The site on 6,7-dimethyl-8-ribityllumazine synthase posed a mixed chemical problem: a binder had to pair with an exposed strand, cover nonpolar helix faces and accommodate nearby charges of both signs. The starting design, a 67-residue minibinder, met it with a helix and a sheet. All structures were models, and every verdict on binding came from computation rather than measurement.

Target: MHTNSFTKTDGRGLRFGVVRARFNAEITQGLLDGALEVLREAGVKEEDLHVVEVPGSYEIPTVASIFAKSGKVDGVLALGCIVKGETMHDQYLATAVFNTLSHISAETGVPITVGVLTVNTREQALVRSGSTDMNRGKEAAHTALEMALLTSRGVF

Starting binder: MRDLNDLTLREFFEFLREFARENGLTAKAGFSAFFQDDDGDDYQVSFVIFEDDDGNEVVLEQFERRR

Co-folded model of the target and the binder:
């Protein structure tokens, strides 16, 4: 995909906390790779990309809260994968993570974009974490950039 | 104004910036998430919480079907 087929977003000066879950590692690594590609292409410096790994998606909110309250980031990007039926509590896990992260954003004023896949099959997750534009990590990073610009730089 | 759910993500954020400018709003917080329903259809939910000069909150959201 060419940057010209997307309007290139200027991410220079923005700082991001990125929380990646280890569970379903191949998939979540693909999400991370895609997200970082988008953020770097937008001009976000390596020193402003703070990547932290957690065991699974349930542990994401703790680190996301630390980032959001730190005063050191303009946005938080959470990356994980929940495949329906892989765990006994997959639906409850997704609901708990999303609700908690939404609440954290509202309380701190730091936007949080969730690229946690909640898919019916592992094949669907692989398609959405590969090198194509279907990579939800890339799409989440585009959203994270827009959110950070809107909340950090106003509407000019 | 038409249904915000019919906008692309880019169009949605363009609308949000213009809406905020025209109405004197400041973006206070934002959340977005992806999910898939039982039929295998992908969705993205995005919302932004705005605040006016009096501290009143206005929330705009988009529920977008993804391909």

Each variant was compared with the template, the best design up to that point.

With A20R and G30N, the binder was predicted to grip the target far worse. Binder Ala20 had rested on target Val155, while Gly30 had hydrogen-bonded through its backbone to target Ser105 and Ile112. The variant gave no reliable pose, so crowding by either larger side chain remained conjecture.

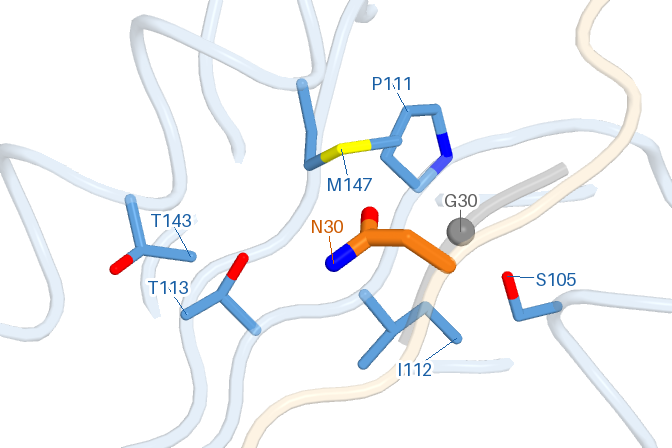
G30N near target Ser105, Ile112 and Met147, with the old side chain gray, the new one orange and target residues blue. These views use one predicted model apiece and draw its polar contacts as dashes; the text counts only contacts that most of the models share.

For A29S, binding was expected to increase. Ala29, in the binder's first strand, had only grazed target Ser105, Ala106, Gly109 and Thr151. Serine settled against Gly109, and binder Phe34 gained a backbone hydrogen bond to target Val114, suggesting a better-seated strand. This variant became the template.

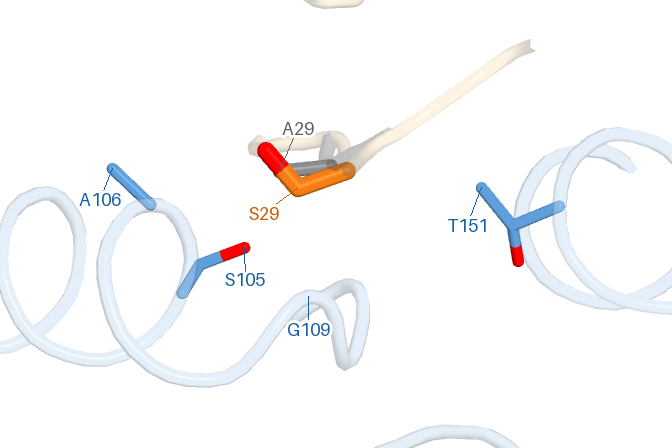
A29S near target Ser105, Ala106, Gly109 and Thr151.

The predicted effect of R17L with S46L was strongly unfavorable. On the binder helix, Arg17 exchanged its salt bridge to target Glu146 and contact with Val155 for leucine packing on Leu150. Leu46 met target Met147, which serine had scarcely reached. Losing the charge pair plausibly outweighed the new packing, although neither swap was tested alone.

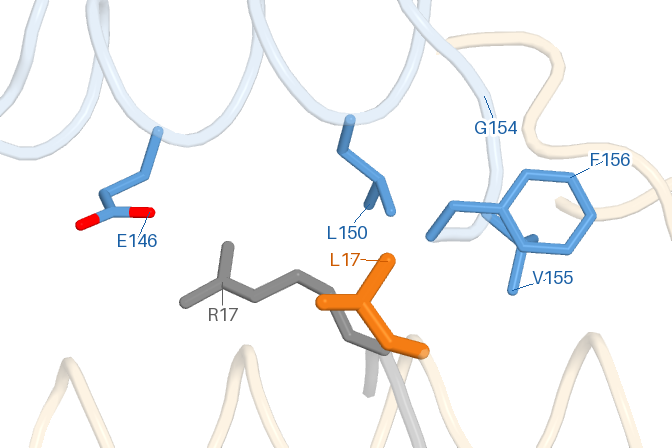
R17L near target Glu146, Leu150 and Val155.

With Q36M and R66L, the modelled grip improved. Binder Gln36 had hydrogen-bonded to target Thr118 and Asn120; methionine instead lay along Val119, Asn120, Gln124 and Arg128. In the binder's tail, Leu66 packed on target Arg136, giving up a salt bridge to Glu139 but removing a like-charge encounter with Arg136. Both swaps entered the template, their separate contributions unresolved.

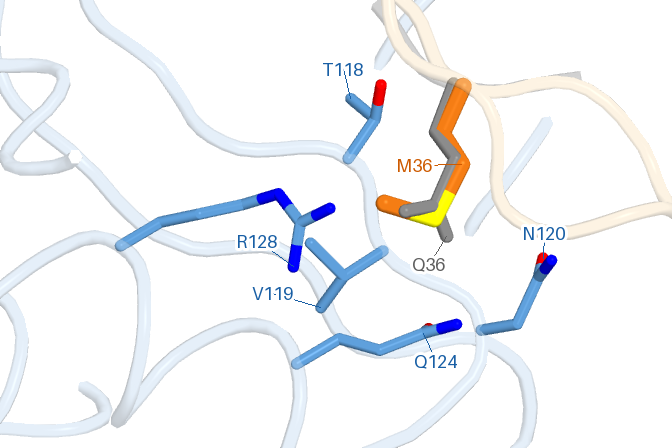
Q36M near target Val119, Asn120, Gln124 and Arg128.

After M36N and L66Q, binding was expected to fall sharply. Binder Asn36 hydrogen-bonded to target Thr118 but lost methionine's broad packing, while Gln66 still lay against target Arg136. Nonpolar contact may have been worth more than the new hydrogen bonds, though either swap could have been responsible.

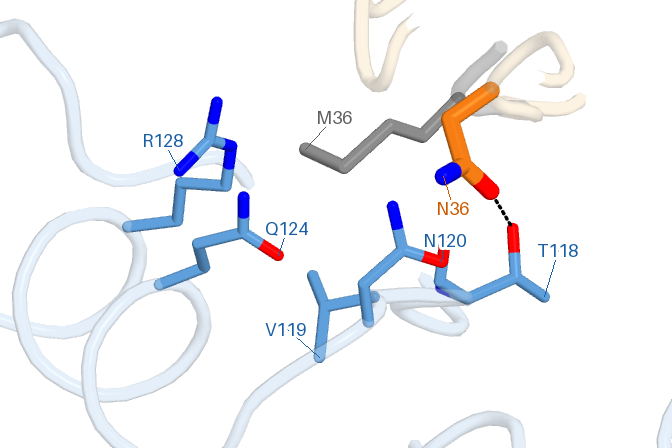
M36N near target Thr118, Val119, Gln124 and Arg128.

E14K had no appreciable effect on predicted binding, and the template was retained. Neither side chain at this position on the binder helix made steady target contact, which probably explained the tolerance of charge reversal.

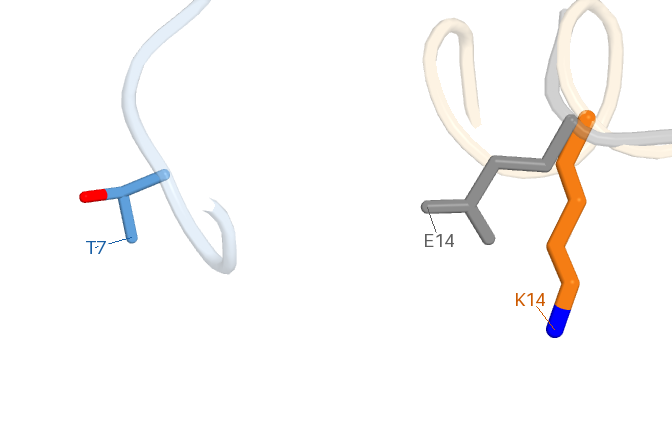
E14K near target Thr7.

With F35L, the binder was predicted to hold about as well. Phe35, in its first strand, had brushed target Thr118, whereas leucine packed on Phe98. The new contact brought no evident advantage, and the swap was not kept.

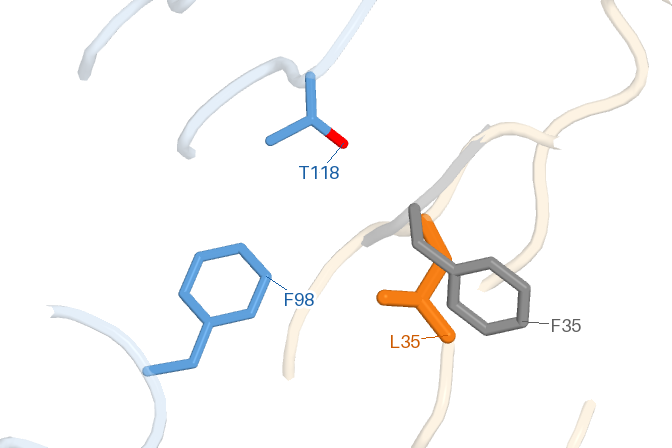
F35L near target Phe98 and Thr118.

For S29N with G30Y, binding was expected to decrease greatly. Binder Asn29 moved from target Gly109 to Ser105 and Ala106. Tyr30 reached target Pro111, Met147, Leu150 and Thr151 but lost the backbone bond to Ile112, and binder Leu16 left Leu150. The ring may have wedged the surfaces apart, although Asn29 could also have contributed.

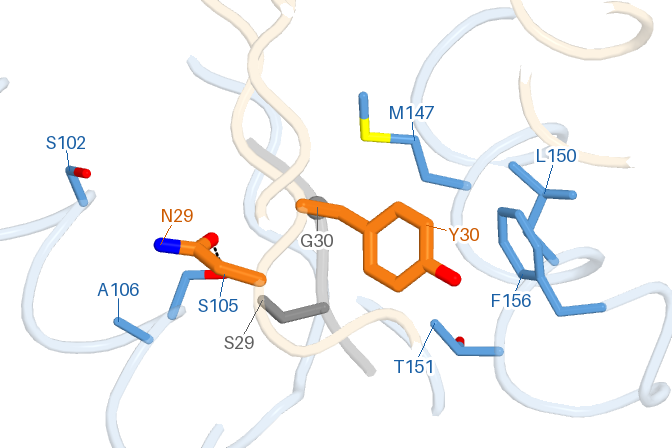
G30Y and S29N near target Ser105, Ala106, Met147, Leu150 and Thr151.

The computed effect of D42E was neutral, so aspartate stayed. Both acids, on the binder's second strand, formed salt bridges with target Arg128 and Arg136. Those flexible arginines apparently accommodated either length.

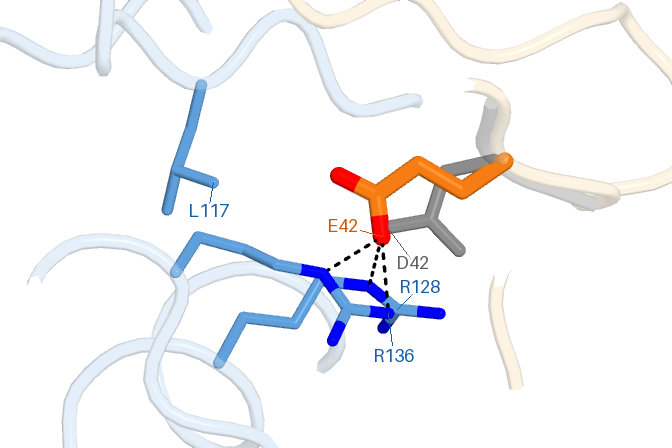
D42E near target Arg128 and Arg136.

With L66D, the predicted grip was much weaker. Binder Leu66 had packed on target Arg136, but aspartate made no lasting contact, and neighboring binder Arg67 lost its backbone bond to Arg136. A short acid presumably could not replace the nonpolar packing and may have been repelled by target Glu139.

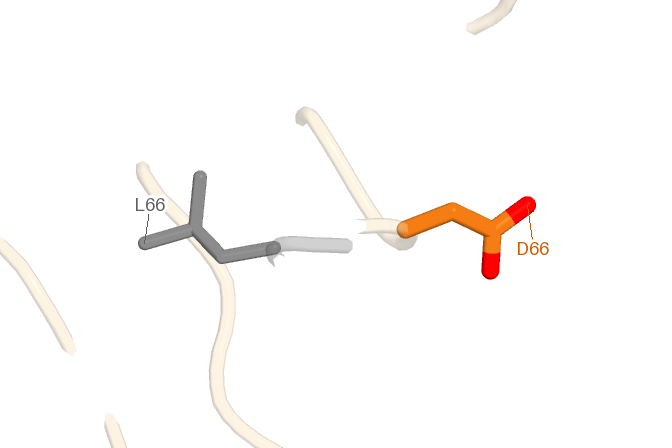
L66D, with the old binder laid onto the new pose and no target residue close enough to be drawn.

After L16E, binding was expected to drop steeply. Leu16 on the binder helix had packed against target Leu150, which glutamate hardly reached. A carboxylate was probably a poor partner for this hydrophobic surface.

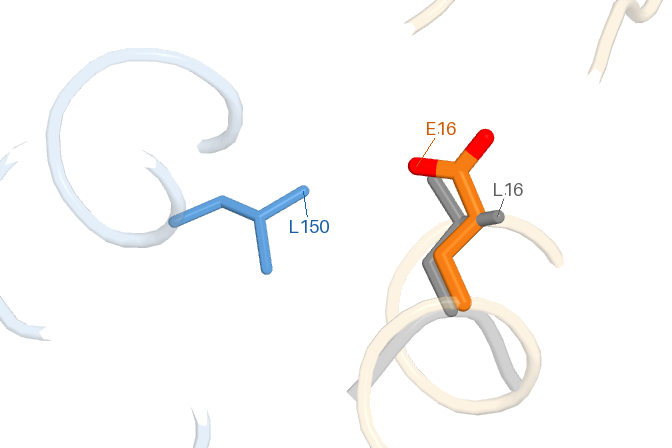
L16E near target Leu150.

A33W left predicted binding essentially unchanged and was not adopted. Binder Ala33 had touched target Phe98, and tryptophan reached Val114 as well. This strand position appeared to have room for bulk without rewarding it.

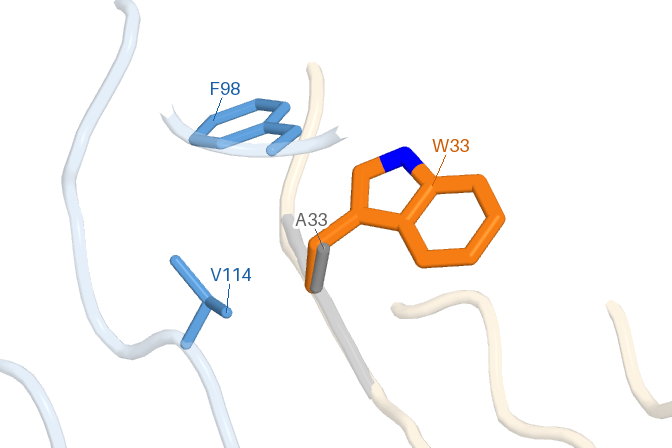
A33W near target Phe98 and Val114.

With F13L, the modelled hold was far poorer. Phe13 on the binder helix had spanned target Glu146, Met147 and Leu150; leucine retained only Glu146. Hydrophobicity alone seemed insufficient without the ring's reach and breadth.

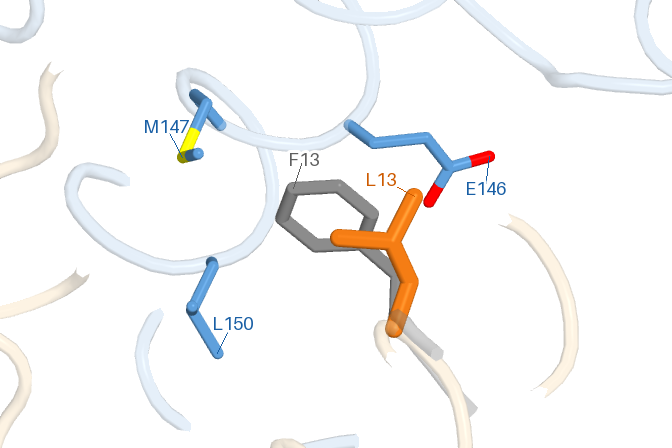
F13L near target Glu146, Met147 and Leu150.

For E64R, binding was expected to rise. Glu64, on the binder's third strand, had sat near the like charge of target Glu139, and arginine formed a salt bridge there. Turning repulsion into attraction was the likely cause, and the variant became the template.

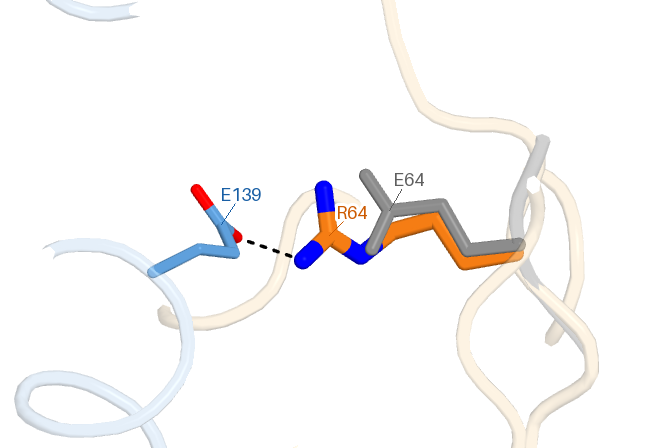
E64R near target Glu139.

The predicted effect of G30D with F31L was highly unfavorable. Binder Asp30 kept its backbone bonds and hydrogen-bonded to target Thr151, but placed a charge against nonpolar Pro111 and Met147. Leu31 kept target Phe98, Ser102 and Ile112 while losing Leu101 and Val114. Burial of the acid was a plausible cost, though the swaps were not separated.

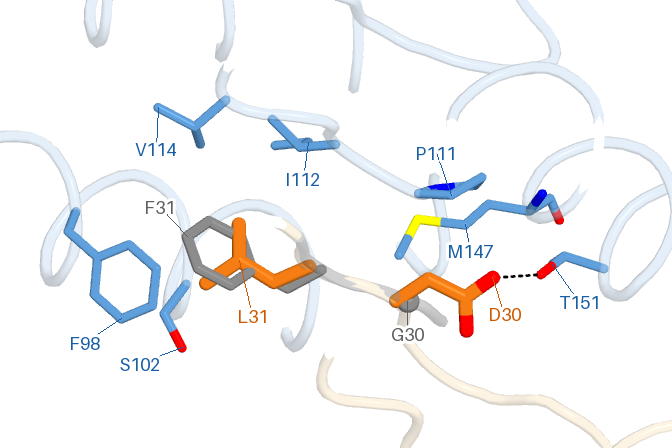
G30D and F31L near target Phe98, Pro111, Ile112, Met147 and Thr151.

With F31S, the predicted grip was about the same, and phenylalanine was retained. Binder Ser31 gave up packing on target Phe98, Leu101, Ile112 and Val114, kept Ser102 and hydrogen-bonded to the Ile112 backbone. The contacts did not readily explain this tolerance, which pointed indirectly to G30D as the problem in the preceding variant.

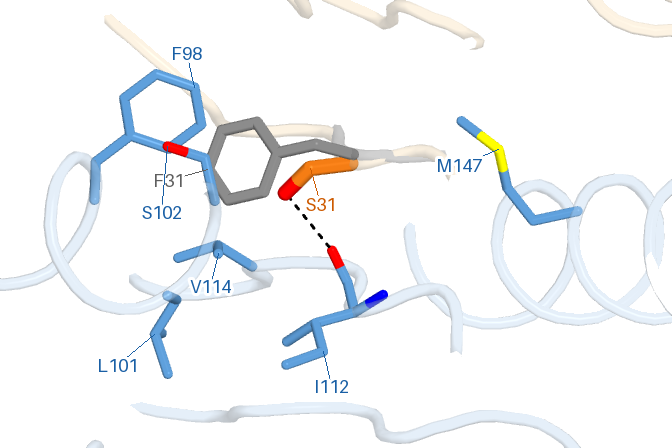
F31S near target Phe98, Leu101, Ser102, Ile112 and Val114.

After R21F, binding was expected to stay level. Arg21 on the binder helix had touched target Val155 and hydrogen-bonded to its backbone; phenylalanine packed on Val155 and Phe156. The interactions seemed to trade evenly, and the template stood.

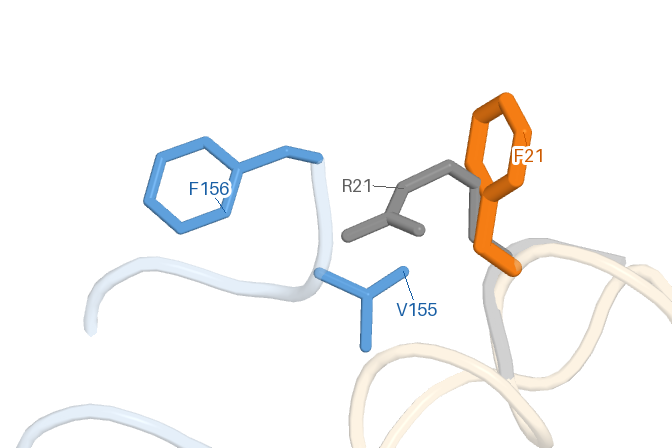
R21F near target Val155 and Phe156.

The computed effect of R67I was negligible, and it was not carried forward. The binder's terminal arginine had skimmed target Met134 and Arg136, while isoleucine bonded to Arg136 through its backbone, an interaction requiring no particular side chain.

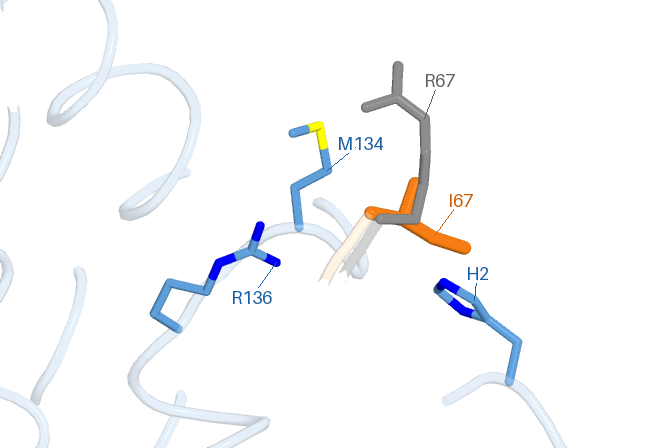
R67I near target Met134 and Arg136.

The best design carried A29S, Q36M, E64R and R66L. It had a confidently modelled interface and was predicted to bind far better than the starting design.

Final binder: MRDLNDLTLREFFEFLREFARENGLTAKSGFSAFFMDDDGDDYQVSFVIFEDDDGNEVVLEQFRRLR

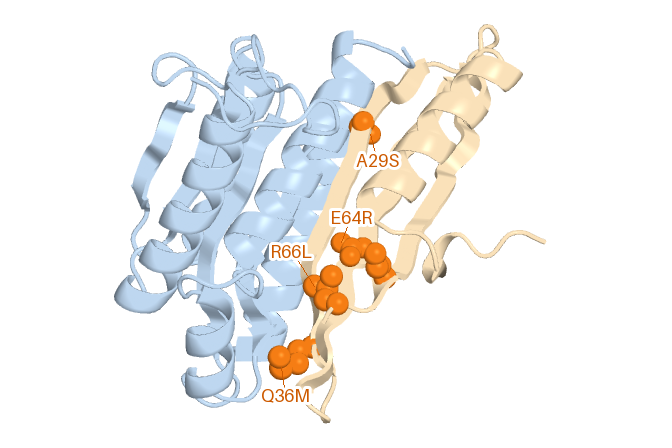
The final complex, with the target pale blue, the binder pale orange and side chains that differ from the start as orange spheres.

Overall, the predictions favored a binder strand paired with target Ile112 and Val114, with serine at binder position 29 and glycine at 30. Every variant replacing that glycine fared much worse, though each carried another swap. On the binder helix, they favored aromatic Phe13 over target Met147 and Leu150, nonpolar Leu16 against Leu150 and, less certainly, Arg17 opposite Glu146.

Around the target's charged residues, the models preferred binder Arg64 facing Glu139 and the combination of Met36 along Val119 to Arg128 with Leu66 on Arg136. Either acid served at binder position 42, between target Arg128 and Arg136, and positions 14, 21, 31, 33, 35 and 67 tolerated the swaps tried. The changes to avoid, by these predictions, were an acid at binder position 16, 64 or 66, a smaller side chain at 13 and, probably, any added bulk at 30.